# Nanobody substitutions against the iron transporter FeoA

The target is the iron transporter FeoA from Dermacoccus.

Target sequence: MIAASRDDANAPKVRPMTTLDLLRPGSHATVVGFDASRCADAVLCRLRELGFREGEQIEVVRRAPMGDPMVFRVCDYELCLRRRDAGAIRVDVL

Starting nanobody, numbered sequentially along the chain: DVQLQASGGGSVQAGGSLRLSCVASQNIFEDALAGWYRQVPGSQRERVALIFLEAIAIAGSVEGRFTISRDNAKNSIYLQMNNLKPEDSAVYYCRADSDGDYWGQGTQVTVSS

Predicted structure:
Amino acid sequence: MIAASRDDANAPKVRPMTTLDLLRPGSHATVVGFDASRCADAVLCRLRELGFREGEQIEVVRRAPMGDPMVFRVCDYELCLRRRDAGAIRVDVL
Amino acid sequence: DVQLQASGGGSVQAGGSLRLSCVASQNIFEDALAGWYRQVPGSQRERVALIFLEAIAIAGSVEGRFTISRDNAKNSIYLQMNNLKPEDSAVYYCRADSDGDYWGQGTQVTVSS
């Protein structure tokens, strides 16, 4: 699959779709989906209810000193998640 | 069949603290999407703080002042409210959404300036 060549020259590119747990504080991203292999369906349903729905914008606010848990801002709420749960949330980095 | 009983409301001066409690008639909070909502007459009920497993969400208007917690051994969730402001005055309702959607009866919080 190829077609990817040009405008950015040949530099390796981070794909726009990544998971929320990999982002650094200050990053902004949009939820694009979930990795069902990393979470039970019931947990995914609850994450959507907390504000992680496709199209929602998320700011990574901070990480705890040990890097876990992580704090996000979504829909005027601060949300605290373990990194493992954040890893089930696919995002496009803005 | 599941009943939620909210308590701990009252009147305090601005800057004060209150701790709300919500006790369930059975062990329901461990796996529930649970939390606290508040309502001022004439307005829609708004989310204040939610807890689900290890995930916690706090409304921006109360961030840094309110803390939610859960004690599964006592079938309870709590809302610790510090540095209260007159705009926090409302009826506070607890909720648990699990095998059904359950609401407590509400507890009044009144903050005077």

All structures and binding outcomes here are computed predictions, not measurements.

## Leu50 to Thr

Changing the binder's Leu50 to Thr, in CDR2, gives a large predicted gain over the starting design. The leucine rests against a helix residue of the target that also happens to be Leu50, whereas the smaller threonine only grazes it.

In the framework, the binder's Arg47 gains a hydrogen bond to the backbone of the target's Leu50, and its hydrogen bond with the target's Tyr77 becomes one involving backbone. The benefit may come from this rearrangement, since threonine itself contributes little contact. This mutant becomes the reference, the best design so far and the basis for the next substitution.

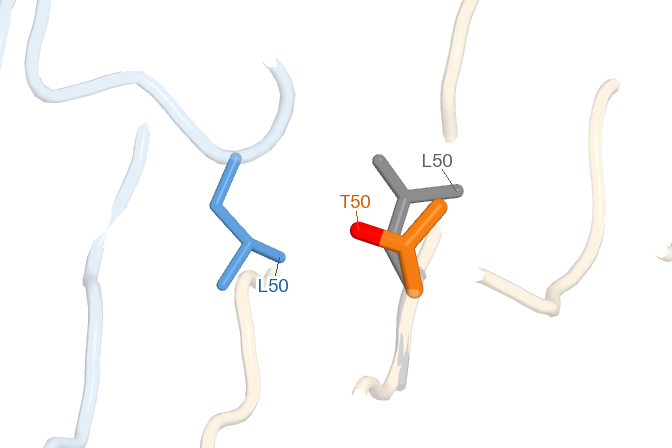
Binder Leu50 to Thr beside the target's Leu50, with the old side chain in gray, the new one in orange and target residues in blue. Each close-up shows one of several predicted models, with close polar atoms joined by dashes; only those that persist from model to model count as bonds in the text.

## Phe52 to Pro

Replacing the binder's Phe52 with Pro is predicted to be very harmful. In the reference, this CDR2 ring lies against Val43 and Arg46 on the target's helix. The mutant has no reliable docking pose, so its contacts cannot be read. Proline offers much less nonpolar surface and restricts the backbone, and either could be responsible. Phe52 stays.

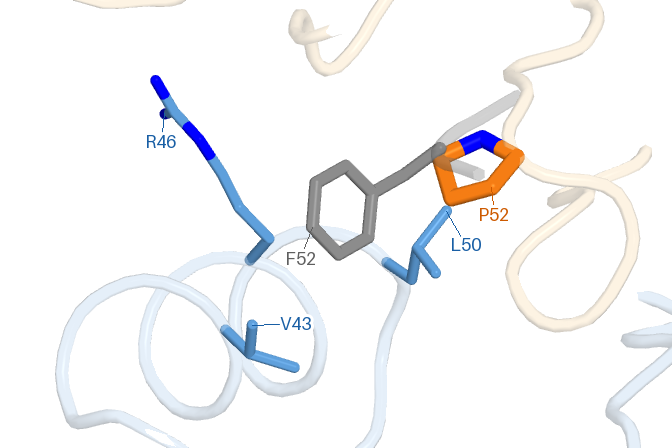
Binder Phe52 to Pro, overlaid on the reference pose, with the target's Val43, Arg46 and Leu50.

## Ala59 to Pro

The binder's Ala59 to Pro, also in CDR2, is far inferior by the score. Alanine touches the target's Tyr77, but with proline the complex cannot be modelled with confidence.

The flanking binder residues, Ile58 and Gly60, make backbone-to-backbone hydrogen bonds with the target's Glu78 and Asp76, much as neighboring strands do in a sheet. A proline between them plausibly distorts that pairing. The reference is unchanged.

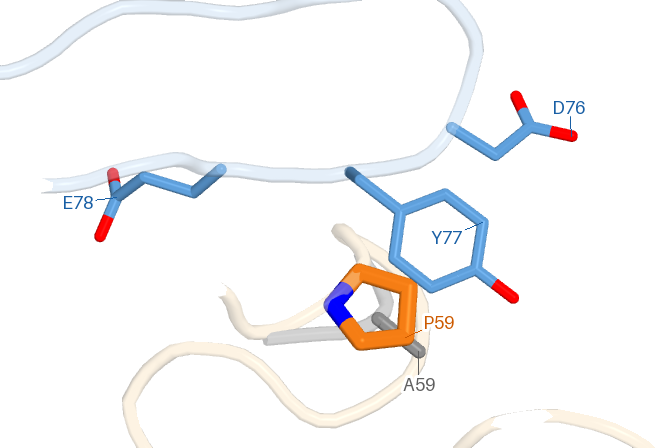
Binder Ala59 to Pro, overlaid on the reference pose, with the target's Asp76, Tyr77 and Glu78.

## Ala59 to Leu

At the same binder position, Ala59 to Leu is predicted to stabilize the complex. Leucine keeps the contact with the target's Tyr77, and the binder's adjacent Ile58 now settles against the target's Glu78. A longer nonpolar side chain probably covers the tyrosine ring better while leaving the backbone free to pair. This mutant is the new reference.

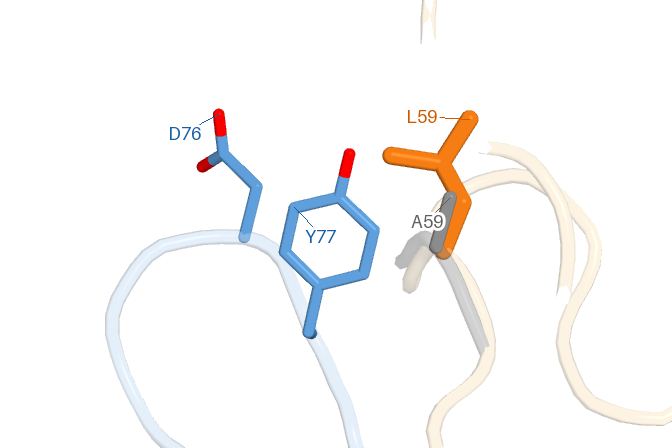
Binder Ala59 to Leu, with the target's Asp76 and Tyr77.

## Thr50 to Leu, Leu53 to Arg and Ala57 to Leu

This mutant combines three substitutions in the binder's CDR2, Thr50 to Leu, Leu53 to Arg and Ala57 to Leu, and together they yield a predicted gain.

Restoring leucine at position 50 brings back close contact with the target's Leu50. Arg53 leans on the target's Val43, presumably through its aliphatic stem, where Leu53 had no consistent partner. Ala57 only skimmed the target's Leu50, Glu78 and Leu79, but Leu57 nestles against the target's Phe52, Tyr77 and Leu79, a hydrophobic patch well matched to leucine.

Elsewhere, the binder's Phe52 reaches the target's Ala42. The binder's Arg47 gives up its hydrogen bond to the target's Leu50 backbone, and the target's Glu49 no longer touches the binder's Leu33 or lies close to the like-charged Asp97.

Better nonpolar packing is a reasonable explanation, though no single substitution can take the credit, and it remains unknown whether threonine or leucine is preferable at position 50 in this setting. All three carry forward into the new reference.

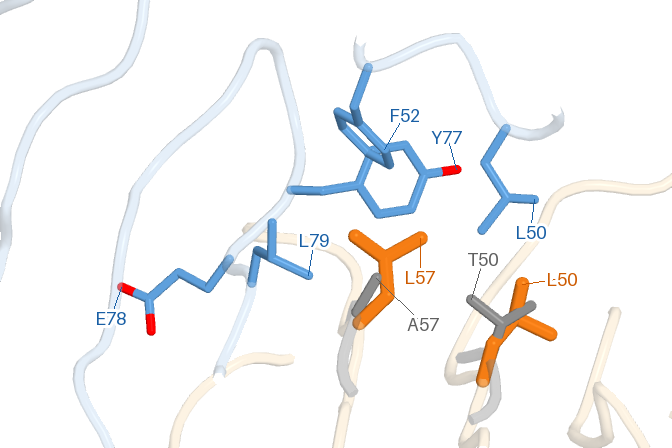
Binder Ala57 to Leu and Thr50 to Leu, with the target's Leu50, Phe52, Tyr77, Glu78 and Leu79.

## Ser98 to Pro

In the binder's CDR3, Ser98 to Pro is predicted to be harmless, with no real gain. Both residues merely brush the target's Arg46. This position lies at the fringe of the interface, which may be why it accepts a proline. The reference keeps serine.

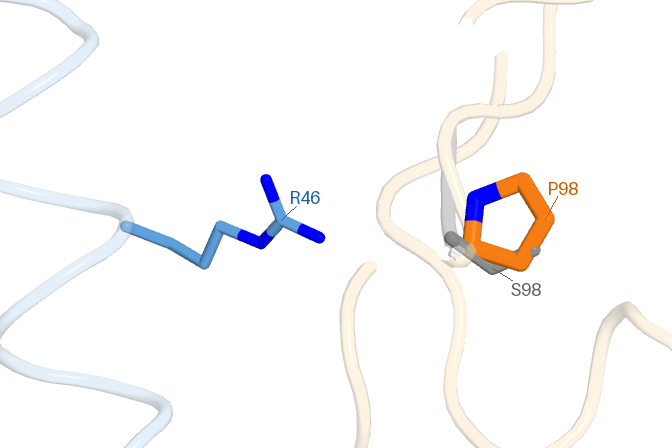
Binder Ser98 to Pro, with the target's Arg46.

## Phe52 to Leu

The binder's Phe52 to Leu leaves the score essentially level. Leucine no longer reaches the target's Ala42 but still lies against Val43 and Arg46. Read alongside the proline mutant, this suggests that a sizable hydrophobic residue on an unconstrained backbone is enough, and an aromatic ring is optional. Phenylalanine is retained.

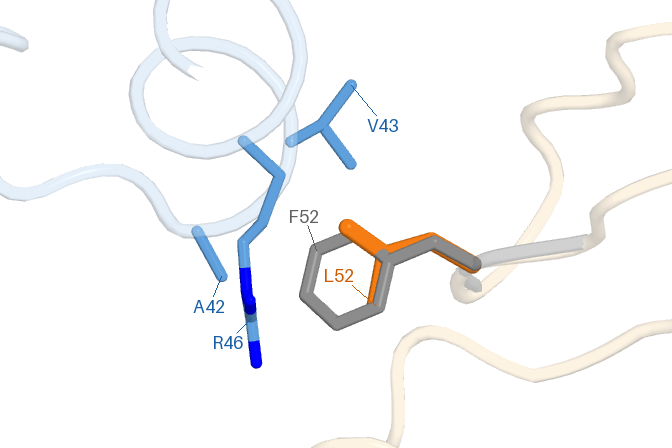
Binder Phe52 to Leu, with the target's Ala42, Val43 and Arg46.

## Ile58 to Met

Swapping the binder's Ile58 for Met is expected neither to help nor to hurt. Methionine loses the packing against the target's Glu78 but preserves the backbone hydrogen bond to it. The main chain seems to do the important work at this CDR2 position. Ile58 remains in the reference.

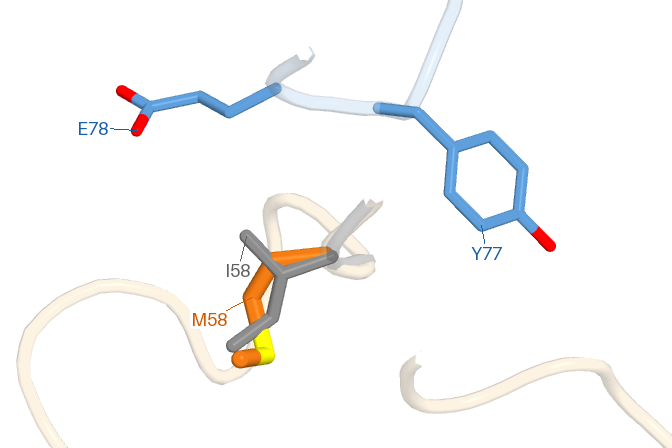
Binder Ile58 to Met, with the target's Tyr77 and Glu78.

## Phe52 to Tyr, Arg53 to Leu and Ile56 to Pro

Making Phe52 to Tyr, Arg53 to Leu and Ile56 to Pro together in the binder's CDR2 is predicted to destabilize the complex severely. In the reference, Phe52 covers the target's Ala42, Val43 and Arg46, Arg53 touches Val43, and Ile56 pairs its backbone with the target's Cys80. No dependable pose emerges for the mutant.

Proline is a natural suspect, because it lacks the amide hydrogen used in strand pairing, and Leu53 was present in earlier designs that did dock. Tyrosine's added hydroxyl could also fit poorly, however, and the effects cannot be separated. None of the three is kept.

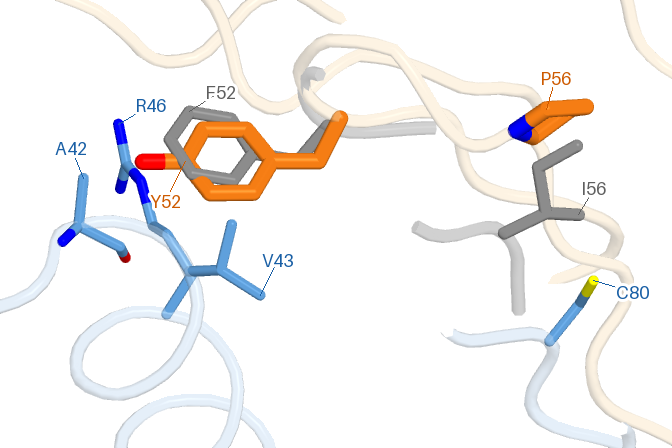
Binder Phe52 to Tyr and Ile56 to Pro, overlaid on the reference pose, with the target's Ala42, Val43, Arg46 and Cys80.

## Ala55 to Arg

A large predicted loss follows from the binder's Ala55 to Arg, in CDR2. Alanine sits lightly against the target's Val43, Cys80 and Leu81. Arginine presses on Leu81 and Asp85 and forms a salt bridge with the latter.

Other contacts shift too. The binder's Leu33 and Arg47 pick up the target's Glu49, the arginine by a hydrogen bond to its backbone, and Leu57 meets the target's Leu50. Meanwhile, the binder's Phe52 loses the target's Ala42, and Arg53 loses Val43.

The bulky side chain may push CDR2 away from that end of the helix, although the contacts alone do not account for so large a drop. A new salt bridge is no guarantee of a better design, and Ala55 stays.

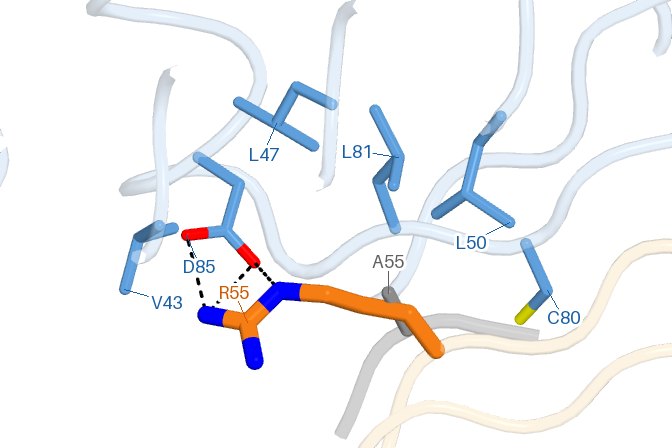
Binder Ala55 to Arg, with the target's Val43, Leu47, Leu50, Cys80, Leu81 and Asp85.

## Glu54 to Asp, Ser98 to Gly and Gly100 to Ser

The binder's Glu54 to Asp in CDR2, combined with Ser98 to Gly and Gly100 to Ser in CDR3, is predicted to be neutral. The shorter aspartate maintains both the packing and the salt bridge with Arg82, in a target loop. Position 98 still only grazes the target's Arg46, and position 100 has no lasting contact with either residue in place. Either acid appears able to serve Arg82. The reference stands.

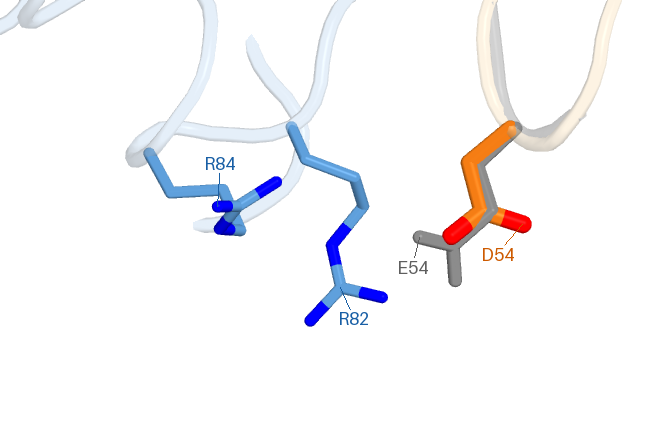
Binder Glu54 to Asp, with the target's Arg82 and Arg84.

## Ile58 to Val

By the score, the binder's Ile58 to Val is on a par with the reference. Like methionine, valine gives up the packing against the target's Glu78 while holding the backbone hydrogen bond, further evidence that this side chain is secondary. The substitution is not adopted.

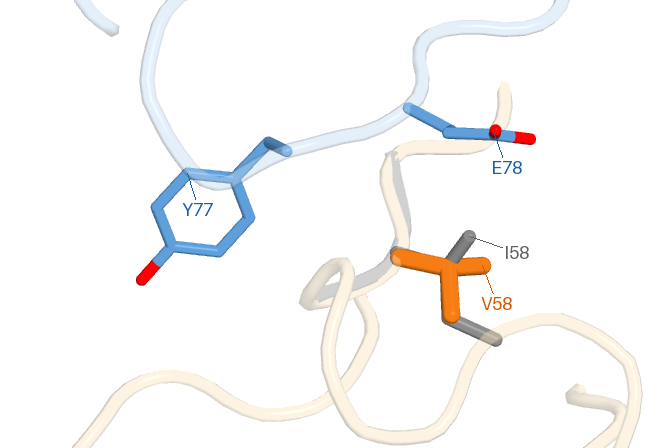
Binder Ile58 to Val, with the target's Tyr77 and Glu78.

## Asp97 to Glu

Lengthening the binder's Asp97 to Glu, in CDR3, makes little predicted difference. Both acids form a salt bridge and a backbone hydrogen bond with the target's Arg46. Glutamate also comes near the target's negatively charged Glu49, with no evident net penalty. The reference keeps Asp97.

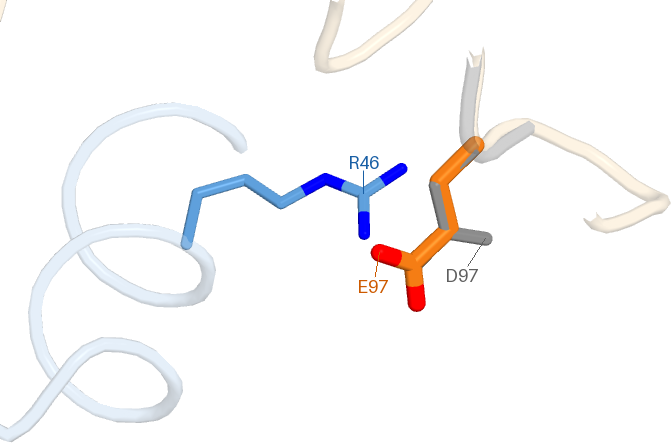
Binder Asp97 to Glu, with the target's Arg46.

## Leu57 to Glu

The binder's Leu57 to Glu is expected to hurt badly. Leucine occupies the patch formed by the target's Phe52, Tyr77 and Leu79, and with glutamate no trustworthy pose is found. Burying a carboxylate there would strip it of water without supplying a positive partner. Since alanine also docked, charge is a likelier problem than lost packing alone. Leu57 is retained.

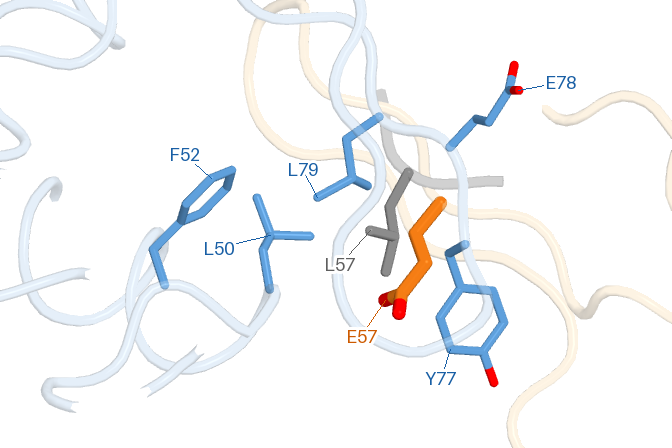
Binder Leu57 to Glu, with the target's Leu50, Phe52, Tyr77, Glu78 and Leu79.

## Leu59 to Val

Shortening the binder's Leu59 to Val is predicted to be strongly harmful. Leucine sits firmly against the target's Tyr77, while valine makes only glancing contact with Asp76 and Tyr77. The surroundings loosen as well: the binder's Arg47 loses its backbone hydrogen bond with Tyr77, Ile58 its packing on the target's Glu78, and Glu63 its salt bridge with the target's Arg62.

Size is probably not the whole explanation, because the smaller alanine did pack against Tyr77. Valine branches right next to the backbone, which may keep this segment from seating properly. Leucine stays.

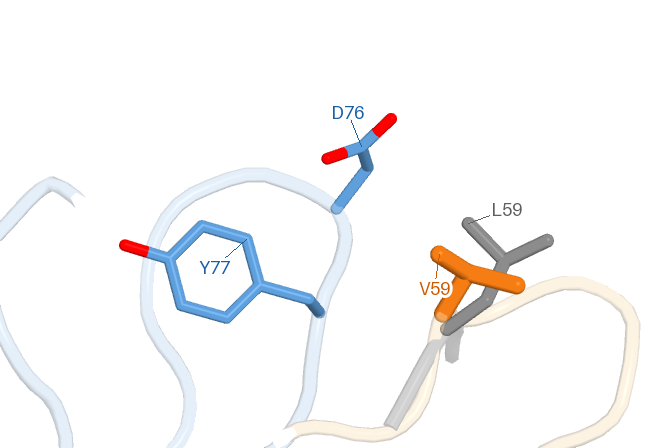
Binder Leu59 to Val, with the target's Asp76 and Tyr77.

## Arg53 to Lys

The binder's Arg53 to Lys brings no appreciable predicted gain or loss. Lysine rests on the target's Val43 just as arginine does, consistent with a contact made by the long aliphatic stem they share. The reference keeps arginine.

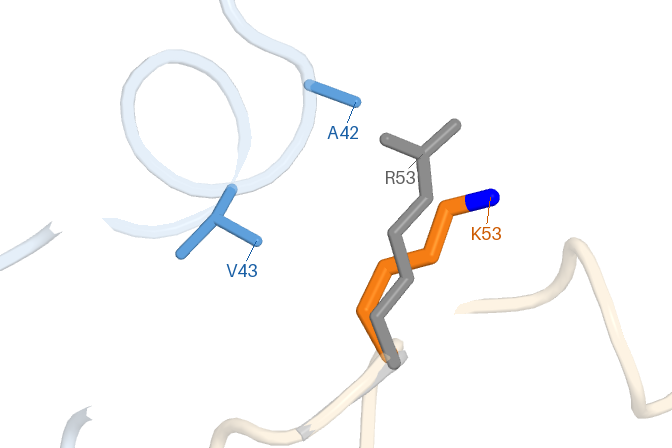
Binder Arg53 to Lys, with the target's Ala42 and Val43.

## The resulting design

The best design overall is the mutant that combined Thr50 to Leu, Leu53 to Arg and Ala57 to Leu on the Leu59 background. It is far superior to the start by the score, and its interface is modelled with confidence. Because position 50 returned to leucine, the net substitutions are Leu53 to Arg, Ala57 to Leu and Ala59 to Leu.

Final sequence: DVQLQASGGGSVQAGGSLRLSCVASQNIFEDALAGWYRQVPGSQRERVALIFREAILILGSVEGRFTISRDNAKNSIYLQMNNLKPEDSAVYYCRADSDGDYWGQGTQVTVSS

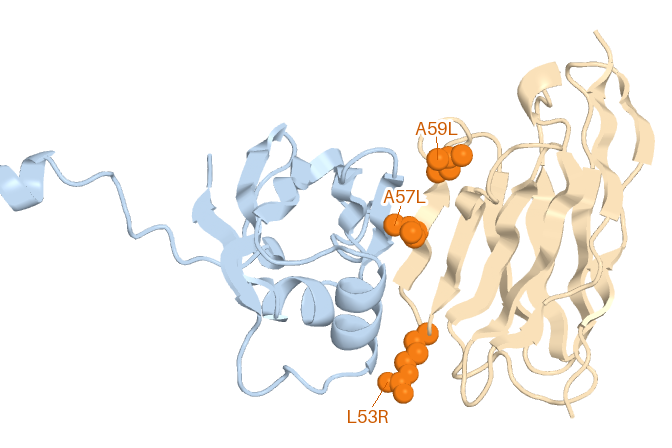
The whole final complex, with the target in pale blue, the binder in pale orange and the side chains that differ from the start as orange spheres.

## What FeoA wants from a binder

The predictions favor a binder that pairs with the target's strand, through backbone hydrogen bonds from binder positions 56, 58 and 60 to Cys80, Glu78 and Asp76. Position 58 accepts isoleucine, methionine or valine. The intervening side chains are more demanding: leucine is the best residue tried at 59, against the target's Tyr77, and leucine at 57 suits the patch of target Phe52, Tyr77 and Leu79.

Against the target's helix, the models favor phenylalanine or leucine at binder position 52, covering Val43 and Arg46, and accept arginine or lysine at 53. Binder position 50 has no settled preference between threonine and leucine. Either acid works at binder positions 54 and 97, opposite the target's Arg82 and Arg46, though neither was tested with an uncharged residue.

The predictions argue against proline at binder positions 52 and 59, and possibly 56. They also disfavor a negative charge at 57, valine at 59, and replacing the small alanine at 55 with a bulky arginine, even though it gains a salt bridge.